Reading an antibody interface with RC1301, side chain by side chain

A lysine stands out on one strand of UPF0235 protein RC1301 from Rickettsia conorii, where it meets a proline-rich loop of a designed antibody Fv. Here we follow variants of that Fv, comparing each with the best design so far. All structures and binding outcomes below are computed, and none is measured.

The target: MDKFYNYNSSSHQALLSFKVKPNSKQNLISNFVIINNIPYLKLSIKAIPEQGKANEEIINYLAKEWKLSRSNIEIIKGHTHSLKTILIKNINEDYLNLIINSYIK

The starting Fv: VH: EVQLVQSGAEVKKPGASVKVSCKASGYTLTDHVDHWVRQAPGQGLEWIGYINFYSGNPTYRRKFQGRVTMTADTSTSTVYMELSSLRSEDTAVYYCARLDPPPPGPPEDYWGQGTLVTVSS VL: DVQVTQSPSSLSASVGDRVTITCRSSQSVSEFFGLDGLSWYLHKPGKAPQLLIYETSNRASGVPDRFSGSGSGTDFTLTISSLQPEDFATYYCQQDSFLRLTFGQGTKVEIK

Folding the sequences together gives this model.
């Protein structure tokens, strides 16, 4: 049992949970942590948690790091909290699985 | 306490457009998404789409793609749904709903009172 | 698009009866991660829909324990263990598939 995201093969969409640390020294994705039985991918973001700057940088960083269009990355929960849910649209499941497996230790 | 208050009933002719507003009052978090659902007379509930209040990005049910536009005004805590090229079958009560997105827990779901839109010649 | 088929379309029952309404989804409902749960709504004329059950089997706040939900995969059931006069309404199941909602056609429950 090692599900780390939810994927909808009919719509080619994924839901992922992140634990975000703003105001960090670098932008970095590290590894998963389990909180209340939900796997959260830890993400450090340089931007301060002010007026949506951290959220904008999250989207930019994920788009660049995972080679996705920014318009396909949507924060749907946790806009002002460290625990966020992100919807990723138009993503191939095998591609996402390769990405996510690189963060499992 | 959060309340969603919708604009009043509208009567429109075929081919016109209607724009329904939904204003949140009370303390409102931006974490909810705003859905639109309608019920035509004698019919069930039908989902139209949602708008992410924070990003302003809408997602529409395919049936309504091209005829519906959803927008958000963060300064007034108001979302809008505009339906164009109206037909008689668009006669319905239109509801806005601010629903919890995943991951779920005990939901904090809020519904507007509904807006009757009547399309008649 | 996800299709959700609800049965029966209507029923008549007496106060005290056990009522069962079923819902079938064209796409499996996932319970892992708590994301794709199936919900049940009550809708009365002139009022907004009211959430009864979320995530298949959890009662929403203030919902009496005579309402229960069960099911998995594609097949789901709402049960009212002892029908009360205030339970006259139309009931809808609803699937949330990554923020895209699909409602069943509805079941009108009439009290004799």
């Amino acid at each position: 049992m090692d599900k780390f995201y939810n994927y909808n093969s009919s719509s080619h969409q994924a839901l992922l949970s992140f634990k975000v640390k703003p105001n960090s020294k670098q932008n970095l994705i590290s590894n998963f942590v389990i909180i209340n039985n939900i796997p959260y991918l830890k993400l450090s973001i340089k931007a301060i948690p002010e007026q949506g700057k951290a959220n904008e940088e999250i989207i930019n960083y994920l788009a660049k790091e995972w080679k996705l269009s920014r318009s396909n990355i949507e924060i749907i929960k946790g806009h002002t909290h460290s625990l966020k849910t992100i919807l990723i649209k138009n993503i191939n499941e095998d591609y996402l699985n390769l990405i996510i497996n690189s963060y499992i230790k | 306490e959060v309340q969603l208050v919708q604009s009043g009933a509208e009567v429109k002719k075929p081919g016109a457009s209607v724009k329904v507003s939904c204003k949140a009052s009370g303390y409102t978090l931006t974490d909810h998404v705003d859905h639109w659902v309608r019920q035509a007379p004698g019919q069930g509930l039908e989902w139209i789409g949602y708008i992410n209040f924070y990003s302003g990005n809408p997602t529409y049910r395919r049936k309504f793609q091209g005829r519906v536009t959803m927008t958000a005004d963060t300064s007034t805590s108001t979302v809008y749904m505009e339906l164009s090229s109206l037909r008689s079958e668009d006669t319905a009560v239109y509801y806005c709903a601010r629903l919890d997105p995943p991951p779920p827990g005990p939901p904090e779901d809020y519904w507007g009172q509904g807006t009757l839109v009547t399309v008649s010649s | 698009d996800v299709q959700v088929t609800q049965s029966p379309s209507s029923l008549s029952a007496s106060v005290g009866d056990r009522v069962t309404i079923t819902c079938r989804s064209s796409q499996s409902v996932s319970e892992f991660f708590g994301l794709d749960g199936l919900s049940w709504y009550l809708h009365k004329p002139g009022k907004a829909p009211q959430l009864l059950i979320y995530e298949t089997s959890n009662r929403a706040s203030g919902v009496p324990d005579r309402f229960s939900g069960s099911g998995s995969g594609t097949d789901f059931t709402l049960t009212i263990s002892s029908l009360q006069p205030e339970d006259f309404a139309t009931y809808y199941c609803q699937q949330d598939s990554f923020l895209r909602l699909t409602f069943g056609q509805g079941t009108k429950v009439e009290i004799k």

H: and L: mark the binder's heavy and light chains, numbered sequentially rather than by an antibody scheme. Target residues, such as that lysine, K77, have no prefix.

Variant 1. L:F33Y adds a hydroxyl to a CDR-L1 ring resting against Y5, N6, I38 and P39. Predicted association is disfavored relative to the start. The tyrosine keeps those neighbors and hydrogen-bonds to the backbone of F4 and P39, but H:Y50 loses its bond to E74. Accommodating the hydroxyl may shift the wider interface.

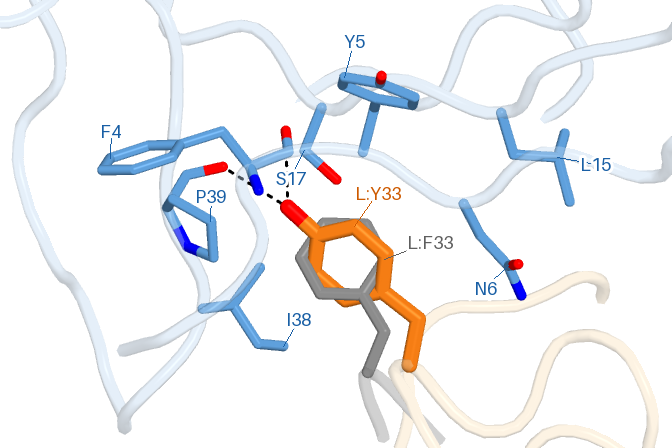
L:F33Y near Y5, N6, I38 and P39, with the old side chain gray, the new one orange and target residues blue. Here and below, any dashes link polar atoms that lie close in one sampled model; only those that persist from model to model count as bonds in the text.

Variant 2. H:P101Y replaces a CDR-H3 proline that lies against I76 and K77 and bonds to K77 through its backbone. This yields a binder expected to grip less firmly. The tyrosine touches only K77, and the loop's backbone bonds to K77 and T85 disappear, suggesting that proline's rigidity helps position them.

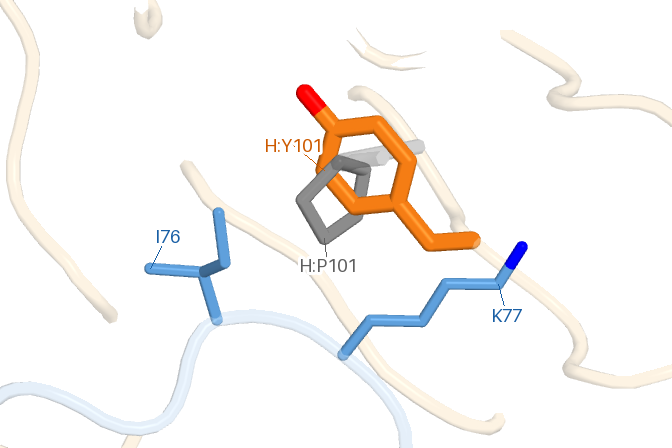
H:P101Y beside I76 and K77, with the old binder laid onto the new pose.

Variant 3. H:Y54Q removes a CDR-H2 ring touching N55 and H79, while H:P103Q replaces a CDR-H3 proline that contacts T85 and makes a backbone bond to K77. The result is a weaker predicted hit. The glutamines reach H79 and K77, respectively, but H:P101 and H:P102 lose their backbone bonds. Either replacement could be responsible.

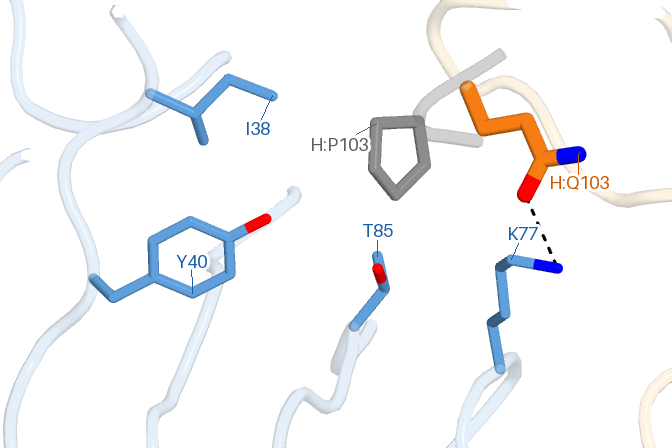
H:P103Q among I38, Y40, K77 and T85.

Variant 4. H:L29F, H:L99I, H:P101R and L:F32Y arrive together. The leucines, in CDR-H1 and CDR-H3, have no steady target contact; the proline meets I76 and K77, and L:F32 in CDR-L1 touches K3. The combination impairs modelled binding. L:Y32 spreads across the target's N-terminus, but H:R101 retains only a backbone bond to K77. Lost proline packing is one plausible cause.

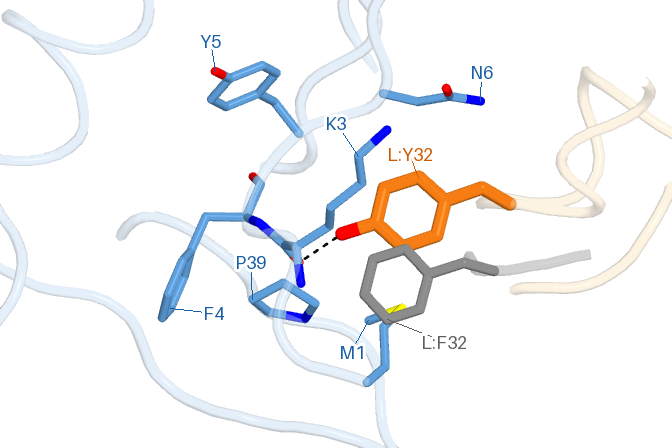
L:F32Y beside M1, K3, F4, Y5 and N6.

Variant 5. H:P103G changes the proline at K77 and T85, and L:F33L changes the ring at Y5, N6, I38 and P39. With both in place, predicted affinity falls. Glycine only grazes K77, and leucine reaches just N37 and I38. A looser loop and reduced packing could both contribute.

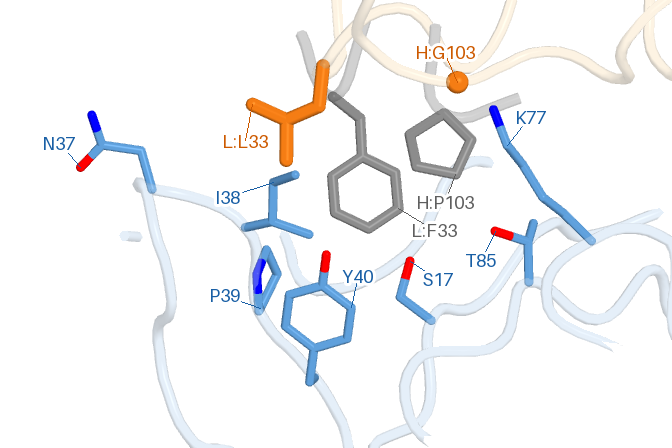
L:F33L and H:P103G with N37, I38, P39, K77 and T85.

Variant 6. H:P101R and H:P103G replace both prolines whose backbones bond to K77. Computed association is less favorable than for the best design so far. Arginine merely brushes K77, and glycine hardly reaches I38. The loop probably loses its shape, and a positive charge near lysine may add to the cost.

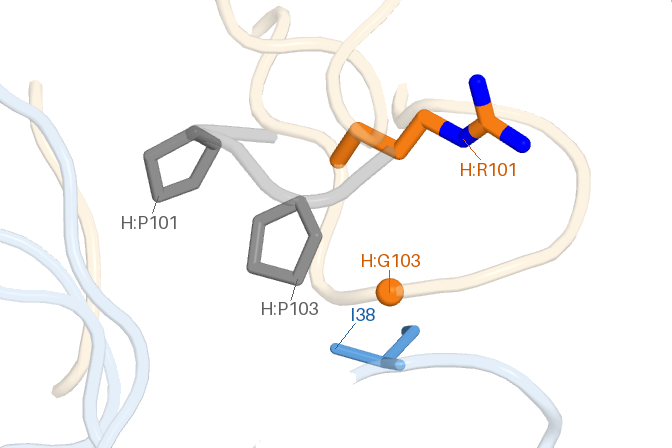
H:P101R and H:P103G with I38, the old binder laid onto the new pose.

Variant 7. H:P103G alone removes the proline ring beside T85 and K77. This binder is predicted to hold the target less firmly. Glycine preserves the backbone bond to K77, but H:P101 loses its own, and H:Y50 and H:N52 lose their bonds to E74. The effects of added flexibility seem to spread beyond the loop.

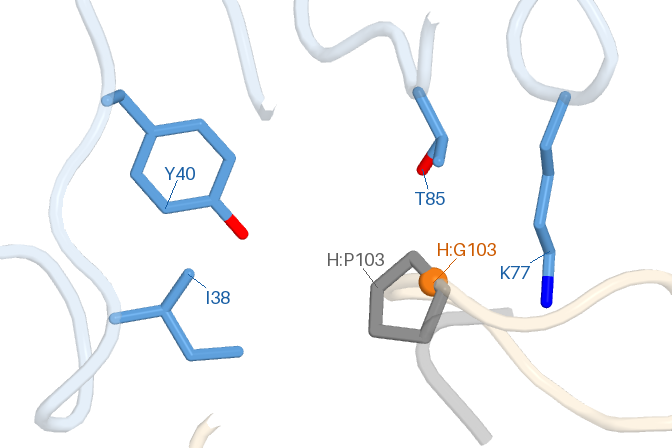
H:P103G near I38, Y40, K77 and T85.

Variant 8. H:P102F joins H:P103G, replacing neighboring prolines that together contact L15, I76, K77 and T85. The prediction is a weaker hit. Phenylalanine still covers L15 and I76, but H:P101 slips off I76 and glycine scarcely meets K77. The larger ring apparently cannot compensate for a more flexible loop.

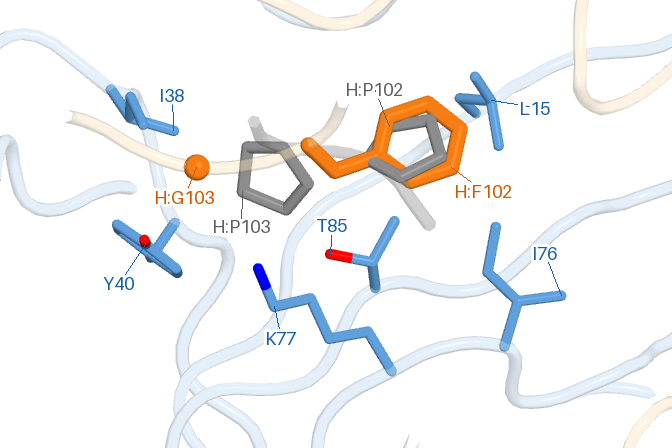
H:P102F and H:P103G with L15, I76, K77 and T85.

Variant 9. L:F32Y, now alone, adds a hydroxyl to the ring touching K3. It leaves predicted binding about the same, and the start remains the best design so far. Tyrosine makes broad N-terminal contacts, including bonds to the backbone of D2 and K3. Meanwhile H:P102 and H:P103 lose their bonds to T85 and K77, perhaps cancelling the gain.

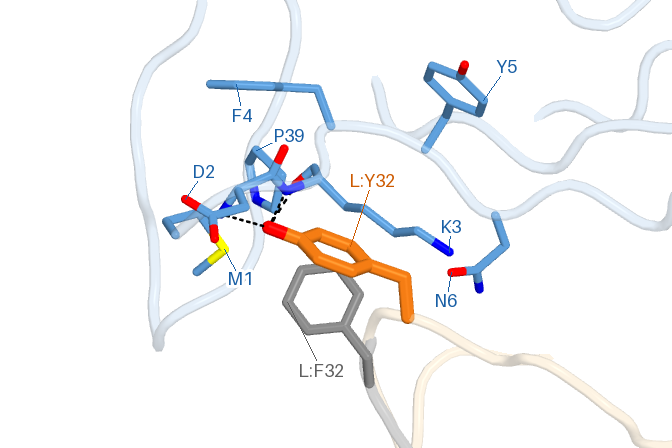
L:F32Y with M1, D2, K3, Y5, N6 and P39.

Variant 10. H:P103E puts an acid in place of the proline at K77 and T85, while L:F33Y alters the ring against Y5, N6, I38 and P39. Predicted affinity falls sharply. Glutamate forms a salt bridge with K77 and tyrosine bonds to the K3 backbone, but H:P101 and H:P102 lose their backbone bonds. The charge pair may not repay that disruption.

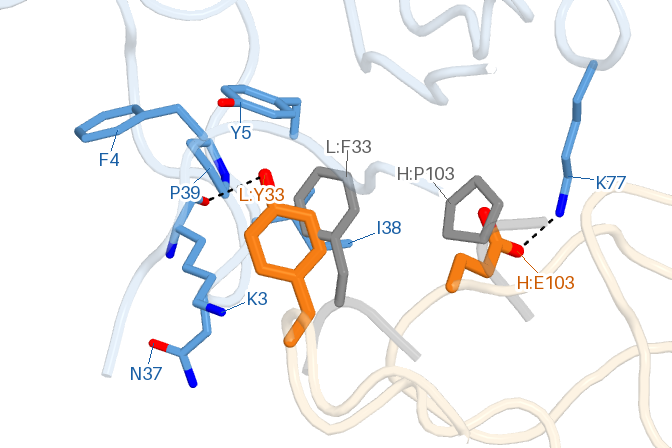
L:F33Y and H:P103E with K3, I38, P39 and K77.

Variant 11. L:S30Q lengthens a CDR-L1 serine that only brushes N6, and L:F33Y again alters the ring at Y5, N6, I38 and P39. Predicted association is favored, making this the best design so far. Glutamine hydrogen-bonds to N8 and the Y7 backbone, while tyrosine now bonds to N6 and S17. Since L:F33Y alone fares worse, the longer glutamine may anchor the loop where the hydroxyl finds suitable partners.

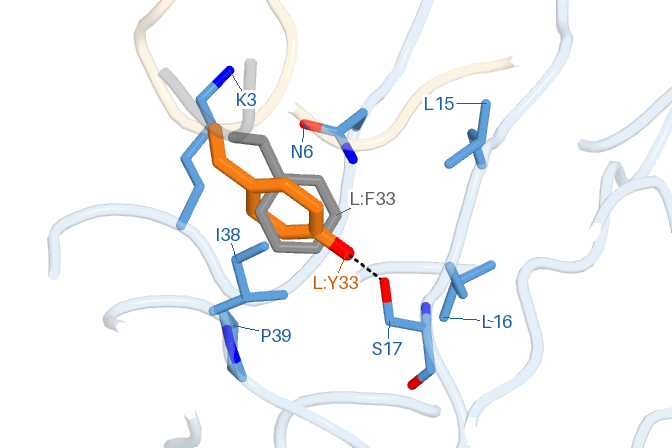
L:F33Y among N6, L15, S17, I38 and P39.

Variant 12. H:P103E goes into this updated design, where the proline rests against I38. It yields a binder expected to grip far less firmly. The K77 salt bridge forms, but H:P101 leaves I76 and L:Q30 loses its bond to N8. In this setting, glutamate seems to pull other contacts out of place.

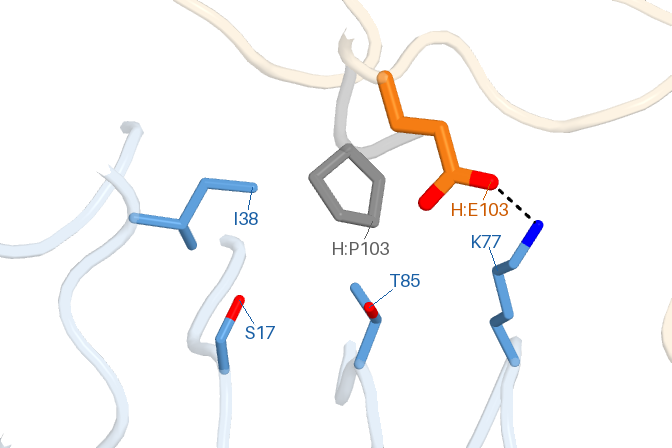
H:P103E near S17, I38, K77 and T85.

Variant 13. H:N57K, H:P103E, L:F32Y and L:S97N come as a set. Beforehand, H:N57 in CDR-H2 grazes E74, H:P103 touches I38, L:F32 touches L15, and L:S97 in CDR-L3 bonds to N8. The result is a slightly stronger predicted hit, and all four carry forward. Glutamate now bonds to T85 and tyrosine lies against N6 and L15, while H:K57 and L:N97 make only glancing contact. The companions may help accommodate glutamate, but no single replacement can claim the gain.

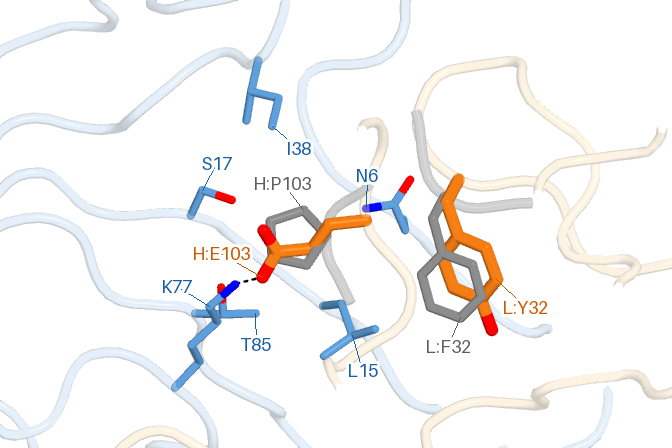
H:P103E and L:F32Y with N6, L15, K77 and T85.

Variant 14. H:D34M replaces a CDR-H1 aspartate with no steady target contact. It improves computed binding and is kept. Methionine makes no steady contact either, but nearby H:D31 gains a bond to T80 and H:V33 settles against I76, although CDR-H3 sheds some contacts. This position usually faces the antibody core, so exchanging a buried charge for a hydrophobic side chain may steady the loop.

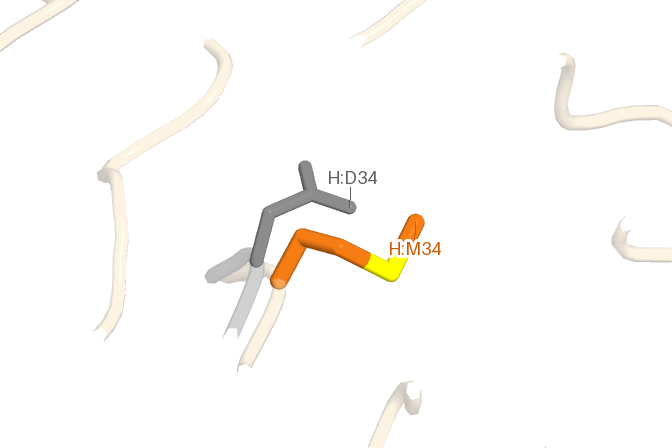
H:D34M, with no target residue close enough to draw.

Variant 15. H:D31W, H:P104Q, L:N97G and L:L99V alter three loops. H:D31 bonds to G78, H79 and T80, H:P104 rests on N37 and I38, L:N97 skims N8, and L:L99 touches I76. With these replacements, predicted affinity drops steeply. No reliable pose emerges, so contacts cannot explain the loss, though tryptophan seems a poor substitute for a compact hydrogen-bonding aspartate.

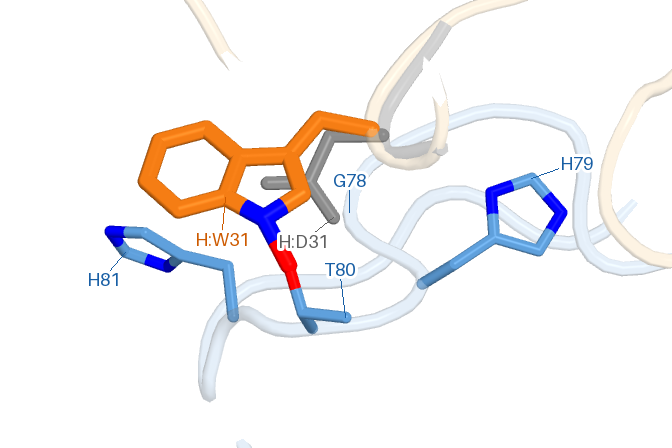
H:D31W with G78, H79, T80 and H81.

The best design overall is variant 14, predicted to bind far better than the start, with a confidently modelled interface. It carries H:D34M, H:N57K, H:P103E, L:S30Q, L:F32Y, L:F33Y and L:S97N.

Its sequence: VH: EVQLVQSGAEVKKPGASVKVSCKASGYTLTDHVMHWVRQAPGQGLEWIGYINFYSGKPTYRRKFQGRVTMTADTSTSTVYMELSSLRSEDTAVYYCARLDPPEPGPPEDYWGQGTLVTVSS VL: DVQVTQSPSSLSASVGDRVTITCRSSQSVQEYYGLDGLSWYLHKPGKAPQLLIYETSNRASGVPDRFSGSGSGTDFTLTISSLQPEDFATYYCQQDNFLRLTFGQGTKVEIK

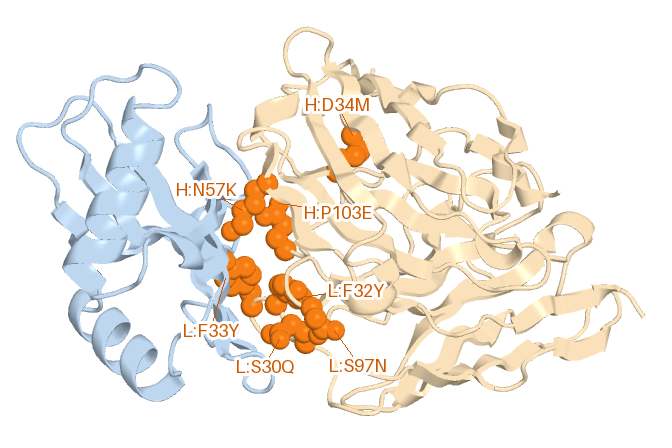
The final complex, with the target pale blue, the binder pale orange and side chains that differ from the start as orange spheres.

What does this target want? Along N6 to N8 and at S17, the predictions favor the polar reach of L:Q30 paired with the ring and hydroxyl of L:Y33. Aromatic L:F98, never varied here, covers the neighboring surface around L15. From E74 to T80, H:Y50, H:N52 and H:D31 supply hydrogen bonds, while nonpolar H:V33, H:P101 and L:L99 surround I76. Behind that surface, methionine is favored over aspartate at H:34.

In the final model, K77 pairs with acidic H:D100 and H:E103, yet that glutamate is heavily penalized in two earlier settings, so a salt bridge alone is no guarantee. The predictions favor keeping proline at H:101, avoiding glycine at H:103, and introducing H:P103E or L:F33Y only alongside the replacements that accompany them here.